The target is the sulfur carrier protein ThiS from Spirosomataceae.

Target sequence: MTIFVNNQPVELTGKLTIPQLLRDQQVAHLKGLAIAINDFVITKSDWEQVVFQENDQVTIIRASQGG

Starting antibody Fv, with heavy (HC) and light (LC) chains each numbered sequentially: VH: QVQLQQPGAELVKPGASVKLSCKASGYTYDDDLFHWVKQRPGHGLEWIGEINMYKGKANYNEKIQKKATLTADKSSSTAFMQLSSLTSEDSAVYYCARSRHGLAIQVWGAGTTVTVSS VL: DILLTQSPAILSVSPGERVSFSCRASQSVSIFLHWYQQRTNGSPRLLIKYDDVLESGIPSRFSGSGSGTDFTLSINSVESEDIANYYCQQSFTTPLTFGSGTKLEIK

Predicted starting complex, target first:
């Protein structure tokens, strides 16, 4: 299954949620991080409930520098 | 909501084996992980391992002397842990627990108290 | 393995006081730090997941915060039902590990 993270294709080998993607990608700076899927912001309390679908457009938005 | 059913107690002799069961009721997913956690009296929690019930793949805590074998039967929604070559150090409460996608462990069984006694 | 060090081993407070539990990881676990309550003769109960997300059904007096290596569970007004052991647990890498726990006592 292919999704797009900040316009880069990422191949998933199964059903993943947002926390699993972040752990697998070893995203180091998670404080102040926002996640949108298809331009819809997903609140952190909902991250584990969202399972990615084929061609999802995932935007990882980081807090301002110095954040 | 998913519930995990465990037998309350098992009494076994030193050197014997025991097979602990953990039956999931309610809806389960093909990426759920079932964990086993040991707690001796007066001690904290120790992760033994995890199994994907549908894929049958198990991962173990390699820092602990391997006494456990994890299996699952997806047709009955039951996870199993076999403990072998039991000693008094294996007397503990053994919890089964479930996480979705291996991250937060949200559902816990009531635990099985294993007593190893001559 | 990631070691989780909880301090102190025992907290003794009066009803209505604010209390904080400390958990320190031997290396960063990012947000993959969770908190559990275990009452005497009970099973662990998830309180806080992913550093600071309150689990559904948990009273809002519980909160979490953290910095990837240093994590805090807080109760802003302790109630008698909060007498329990509290454990942190990381799921960043295997083996999954738990802290040694902090016992909360009410004076």
């Amino acid at each position: 299954m292919t999704i797009f993270v900040n316009n880069q294709p990422v191949e998933l080998t199964g059903k993943l949620t947002i926390p699993q993607l972040l752990r697998d990608q070893q995203v180091a700076h998670l404080k102040g991080l926002a996640i949108a899927i298809n331009d819809f912001v997903i609140t952190k309390s909902d991250w584990e409930q969202v399972v990615f679908q084929e061609n999802d457009q995932v935007t990882i938005i980081r807090a301002s520098q110095g954040g | 909501q998913v519930q995990l059913q465990q037998p309350g107690a098992e009494l076994v002799k030193p050197g014997a084996s025991v097979k602990l069961s953990c039956k999931a009721s309610g809806y389960t997913y093909d990426d759920d992980l079932f964990h086993w956690v040991k707690q001796r009296p007066g001690h904290g929690l120790e992760w033994i391992g995890e199994i994907n019930m549908y894929k049958g793949k198990a991962n173990y805590n390699e820092k602990i002397q391997k006494k456990a074998t994890l299996t699952a039967d997806k047709s009955s929604s039951t996870a199993f842990m076999q403990l072998s070559s039991l000693t008094s150090e294996d007397s503990a409460v053994y919890y089964c627990a479930r996480s979705r996608h291996g991250l937060a462990i949200q559902v816990w069984g009531a635990g099985t108290t294993v007593t190893v006694s001559s | 393995d990631i070691l989780l060090t909880q301090s102190p081993a025992i907290l003794s407070v009066s009803p209505g006081e604010r209390v904080s539990f400390s958990c320190r990881a031997s290396q960063s676990v990012s947000i993959f730090l969770h908190w559990y309550q275990q009452r005497t003769n009970g099973s662990p109960r998830l309180l806080i997941k992913y550093d600071d997300v309150l689990e559904s059904g948990i009273p809002s007096r519980f909160s979490g915060s953290g910095s990837g290596t240093d994590f805090t569970l807080s109760i802003n007004s302790v109630e008698s039902e909060d007498i329990a052991n509290y454990y942190c647990q990381q799921s960043f890498t295997t083996p999954l590990t738990f802290g040694s726990g902090t016992k909360l006592e009410i004076k």

Every structure and binding outcome here comes from computation, not experiment.

How should HC D31N + HC H101D + LC Y50G rank against the starting design? HC D31 has no stable contact, HC H101 rests on target T17 and Q20, and LC Y50 packs against target P19 and E48 while hydrogen bonding to K44 and E48.

Far below it in predicted binding. No reliable pose emerges, plausibly because two contacting rings are gone, and the starting design remains the parent.

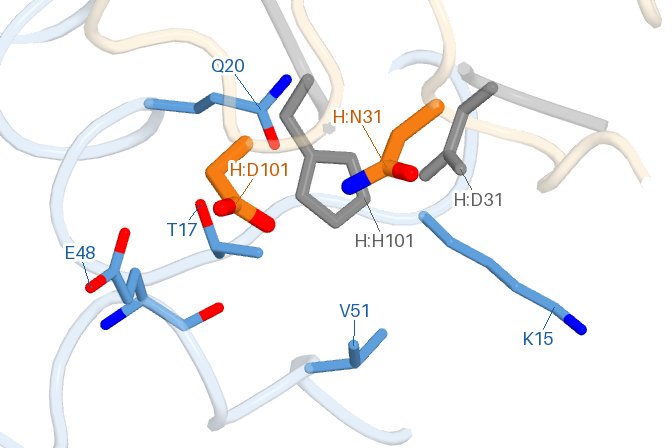
HC H101D and HC D31N near target K15, T17, Q20 and E48, with old side chains gray, new ones orange and target residues blue. These views use one predicted model apiece and draw its polar contacts as dashes; some don't hold up in repeat predictions, and the text doesn't count them.

Is binding diminished by HC D31L + HC H101W + LC D52I? This round revisits the same HC positions and replaces LC D52, which forms a salt bridge with target K44.

Yes, predicted binding falls sharply, and the complex cannot be modelled with confidence. Losing the charge pair could be responsible, as could fitting a bulky tryptophan beside target T17 and Q20.

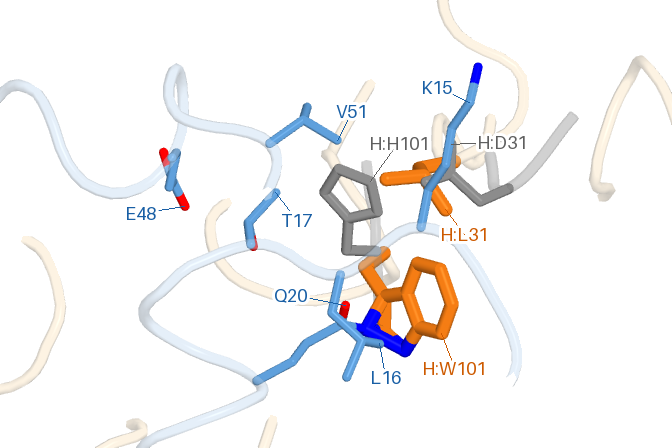
HC H101W and HC D31L near target K15, T17, Q20 and E48.

Tighter, looser or the same with HC A104T + LC I31F + LC F92Y? HC A104 only grazes target E48, LC I31 sits against target L30 and W47, and LC F92 lies on target R23.

Tighter, by prediction, and this becomes the parent. HC T104 hydrogen bonds to target E48, while LC F31 reaches target P19 and L22 as well as L30 and W47. LC Y92 stays on target R23, though LC F32 and LC K49 lose some packing. A better-filled hydrophobic patch and new polar bonds may both contribute.

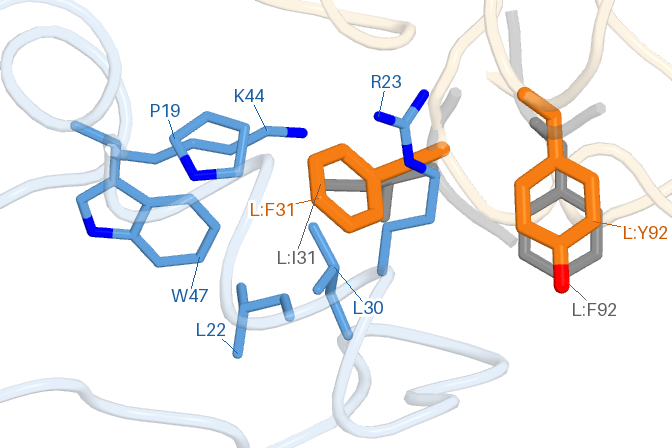
LC I31F and LC F92Y with target P19, L22, R23, L30 and W47.

Does HC D31L + LC F32H leave binding better or worse? In the parent, HC D31 brushes target K15, and LC F32 covers target P19 and R23.

Much worse in the model. The contacts do not explain it well: LC H32 keeps the same partners, and HC L31 and HC D30 now lean on target K15. Perhaps histidine is too polar beside the proline, or the negative charge near the lysine matters.

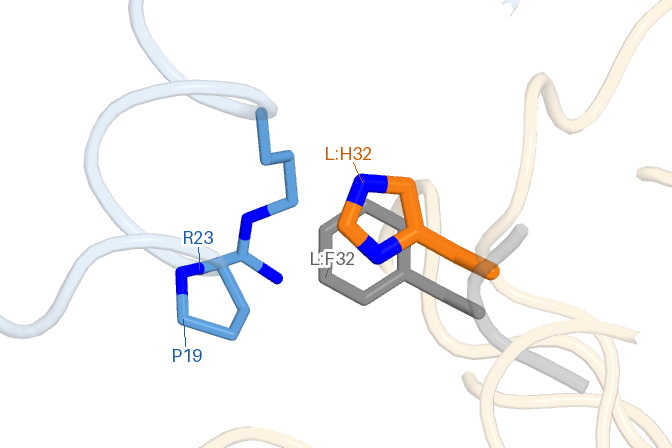
LC F32H beside target P19 and R23.

Which way does LC D52A + LC V53R + LC Y92K shift affinity? LC D52 pairs with target K44, LC V53 nestles against target K44 and S45, and LC Y92 rests on target R23.

Steeply downward, the prediction says, with no dependable pose. The mutations remove an acid and put positive charges beside a target lysine and arginine, so repulsion is a reasonable suspect.

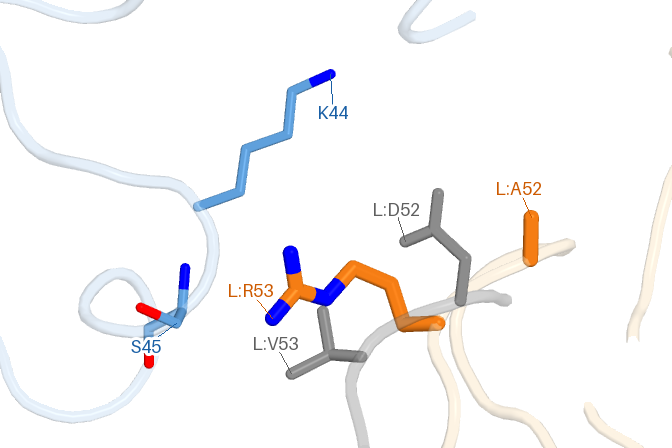
LC V53R and LC D52A beside target K44 and S45.

Where does LC D51S + LC Y92N rank against the parent? LC D51 lies at the fringe of target K44, while the LC Y92 ring lies against target R23.

Below it in predicted binding. LC S51 has no lasting contact, and LC N92 hardly reaches target R23. Nearby, LC F31 trades target W47 for H29, and LC Y50 loses its backbone hydrogen bond with target K44. Asparagine probably offers the arginine less surface than a ring does.

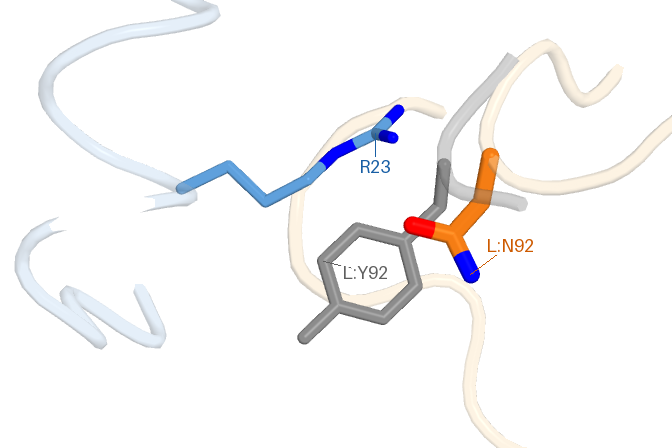
LC Y92N beside target R23.

Does LC S30M + LC K49R diminish binding? LC S30 hydrogen bonds to the backbone of target V27 and A28, and the framework residue LC K49 forms a salt bridge with target E48.

No, predicted binding is enhanced, and both mutations carry forward. LC M30 packs against target R23, V27 and A28. LC R49 keeps the salt bridge and adds a hydrogen bond to the target S45 backbone. A backbone bond with target R23 also passes from LC S91 to LC Y92. Methionine's reach and arginine's extra hydrogen bond donors could each help.

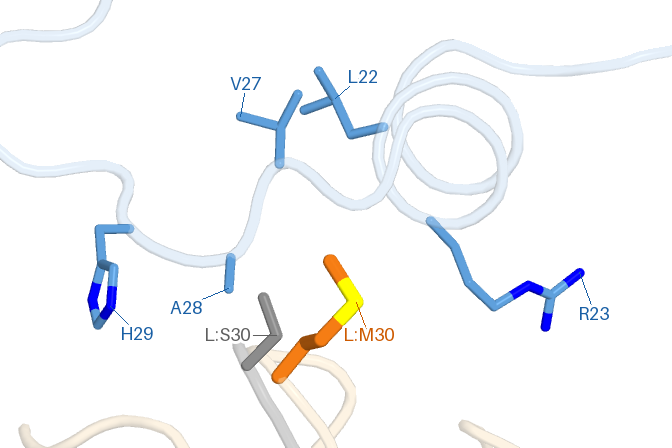
LC S30M among target L22, R23, V27, A28 and H29.

What is the verdict on HC T104V + LC D51F? HC T104 hydrogen bonds to target E48, and LC D51 only skims target K44.

Far looser in the model, which finds no convincing pose. Valine resembles threonine in shape but lacks the hydroxyl that can bond to a carboxylate. That loss may matter, although swapping an acid for a large ring near target K44 could too.

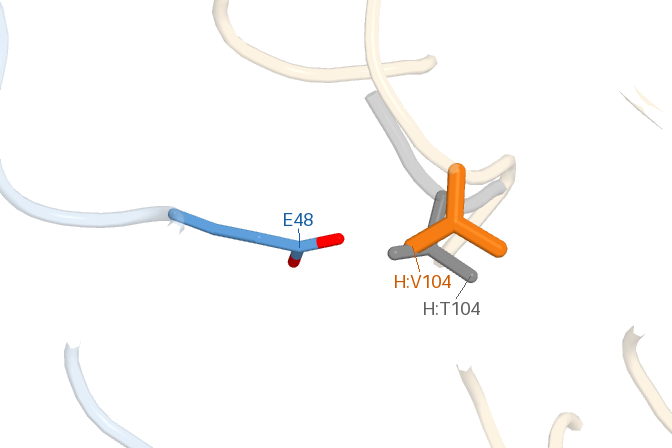
HC T104V beside target E48.

Is binding better or worse with HC D31E + LC Y92R? In the current parent, HC D31 forms a salt bridge with target K15. LC Y92 meets target R23 through packing and a backbone hydrogen bond.

Predicted binding is far worse. HC E31 loses the bridge despite keeping its charge, and LC R92 makes only glancing contact with target R23, Q26 and V27. Side chain length may matter at the first site, and like charges may repel at the second.

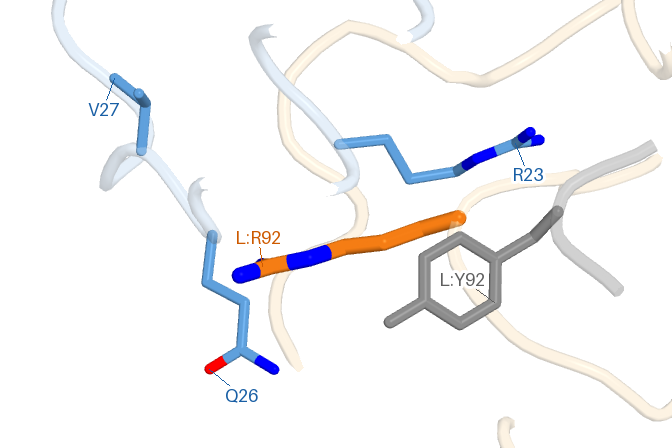
LC Y92R near target R23, Q26 and V27.

In which direction does LC F32L + LC V53I move affinity? LC F32 contacts target P19 and R23, and LC V53 contacts target K44 and S45.

Downward; affinity is expected to drop. LC L32 lets go of target P19, and LC I53 of target S45. Target K44 also loses its salt bridge with LC D52 and its backbone bond with LC Y50. Both replacements are still hydrophobic, which suggests that shape counts here.

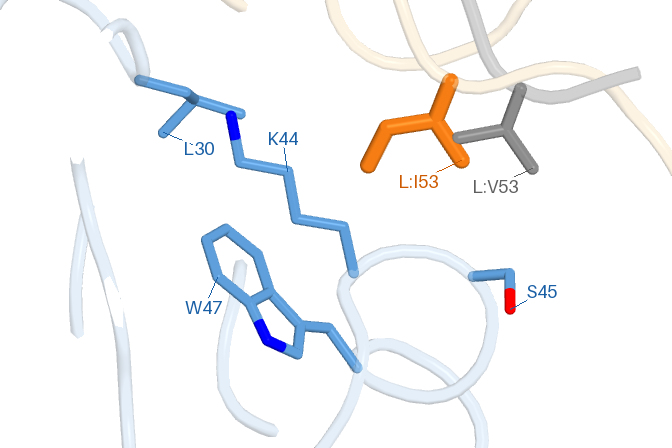
LC V53I with target L30, K44, S45 and W47.

How does HC R100S + LC Y92A rank against the parent? HC R100 just reaches target Q49, while LC Y92 still holds target R23.

Below it, as computed. HC S100 merely grazes target E48. LC A92 retains the backbone bond with target R23 but not the packing, and HC Q106 and LC Y50 lose hydrogen bonds to target E48. The missing ring is a plausible cause, though it is not tested alone.

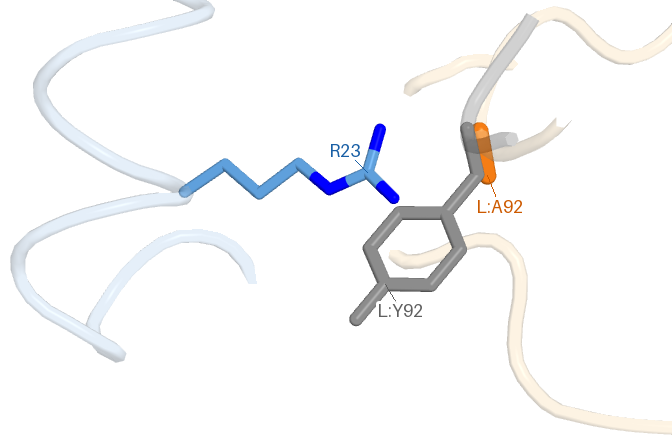
LC Y92A beside target R23.

Is binding weakened by HC K57T + HC L103K? HC K57, in CDR-H2, makes no consistent contact, while HC L103, in CDR-H3, now sits against target T17 and E48.

No, it is predicted to strengthen, making this the new parent. HC K103 packs against target E48 and hydrogen bonds to Q49, and HC T57 remains uninvolved. HC T104 gains a backbone bond with target E48 as HC Q106 loses its bond there, and HC R100 comes close to the like-charged target K15. Lysine's long stem and polar tip seem to suit this spot, though neither mutation is isolated.

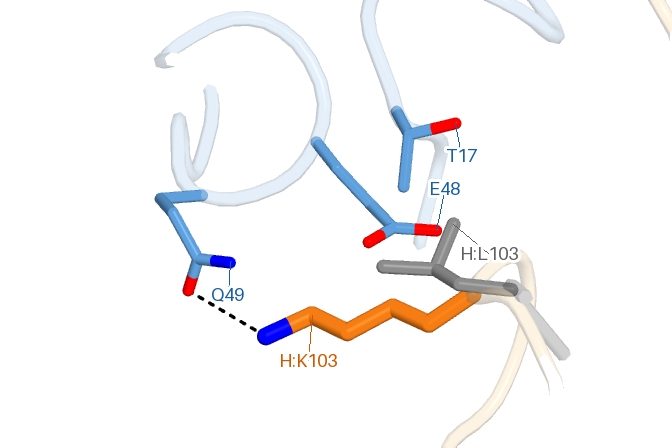
HC L103K with target T17, E48 and Q49.

Tighter, looser or unchanged with HC T104S + LC V53Y? HC T104 has a backbone hydrogen bond with target E48, and LC V53 fits against target K44 and S45.

Much looser, by prediction. HC S104 still bonds to target E48 and LC Y53 keeps the same neighbors, so local contacts explain little. Elsewhere, HC D31 loses its bridge to target K15 and HC K103 its packing on target E48, hinting that the overall fit shifts.

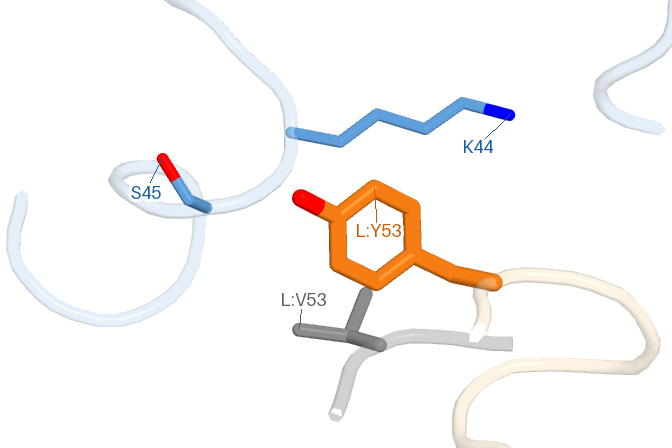
LC V53Y beside target K44 and S45.

Does HC T104R + LC D51G + LC S91P bind better or worse than the parent? HC T104 bonds to target E48, while LC D51 and LC S91 lightly touch target K44 and R23, respectively.

Far worse in the model, even though HC R104 adds packing and a salt bridge with target E48. LC G51 has no stable contact, and LC P91 stays marginal. The contacts do not account for the drop; glycine and proline may disturb their loops.

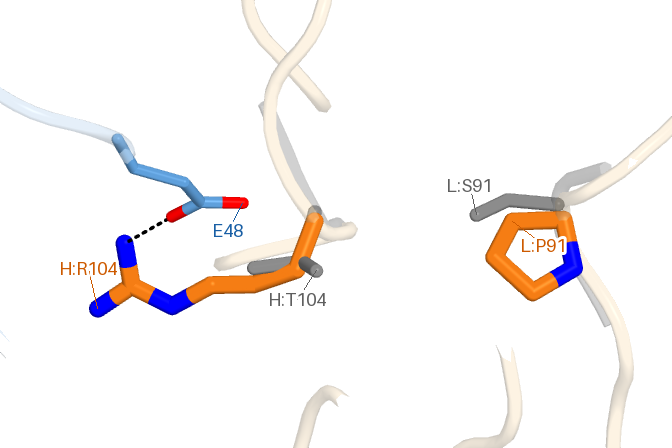
HC T104R and LC S91P with target E48.

Which way does affinity go with LC M30R + LC D52I? LC M30 lies across target R23, V27 and A28, and LC D52 pairs with target K44.

Predicted affinity drops steeply, and no trustworthy pose is found. Placing an arginine beside target R23 while removing the acidic partner of target K44 probably spoils the charge match.

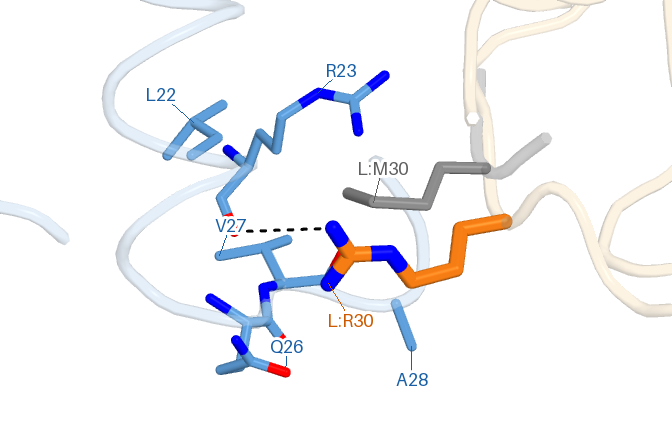
LC M30R among target L22, R23, Q26, V27 and A28.

The best design overall carries HC K57T + HC L103K + HC A104T + LC S30M + LC I31F + LC K49R + LC F92Y. Its interface is confidently modelled, and it is predicted to bind far better than the start.

Final sequence: VH: QVQLQQPGAELVKPGASVKLSCKASGYTYDDDLFHWVKQRPGHGLEWIGEINMYKGTANYNEKIQKKATLTADKSSSTAFMQLSSLTSEDSAVYYCARSRHGKTIQVWGAGTTVTVSS VL: DILLTQSPAILSVSPGERVSFSCRASQSVMFFLHWYQQRTNGSPRLLIRYDDVLESGIPSRFSGSGSGTDFTLSINSVESEDIANYYCQQSYTTPLTFGSGTKLEIK

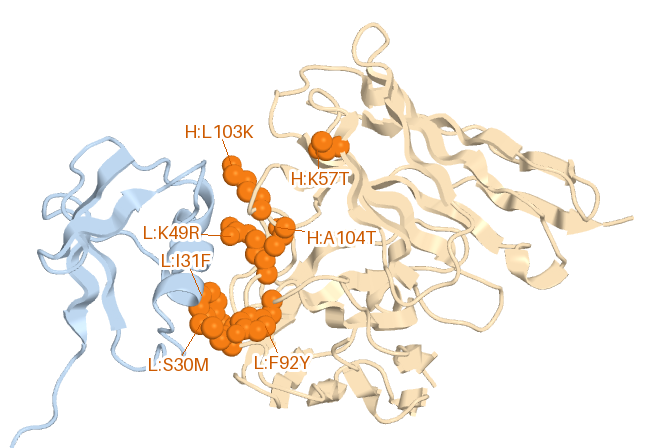
The whole final complex, with the target pale blue, the binder pale orange and mutated side chains as orange spheres.

So what does ThiS want from a binder? Since mutations always come in groups, the lessons for single positions are inferences. The predictions favor aromatic rings at LC 31, 32, 50 and 92, covering target P19, L22, R23, L30 and W47. They also favor methionine at LC 30, against target R23, V27 and A28, and a compact valine at LC 53, against target K44 and S45.

Around that packing, they favor well-placed polar partners: aspartate at LC 52 for target K44, aspartates at HC 30 and 31 for target K15, and LC R49, LC Y50, HC K103 and HC T104 gathered around target E48.

They argue against positive charges near target R23 and K44, removing the rings, and replacing the aspartates at HC 31, LC 51 or LC 52. Even conservative swaps at LC 53 and HC 104 appear only in designs with weaker predicted binding, and an extra salt bridge is no guarantee of a gain.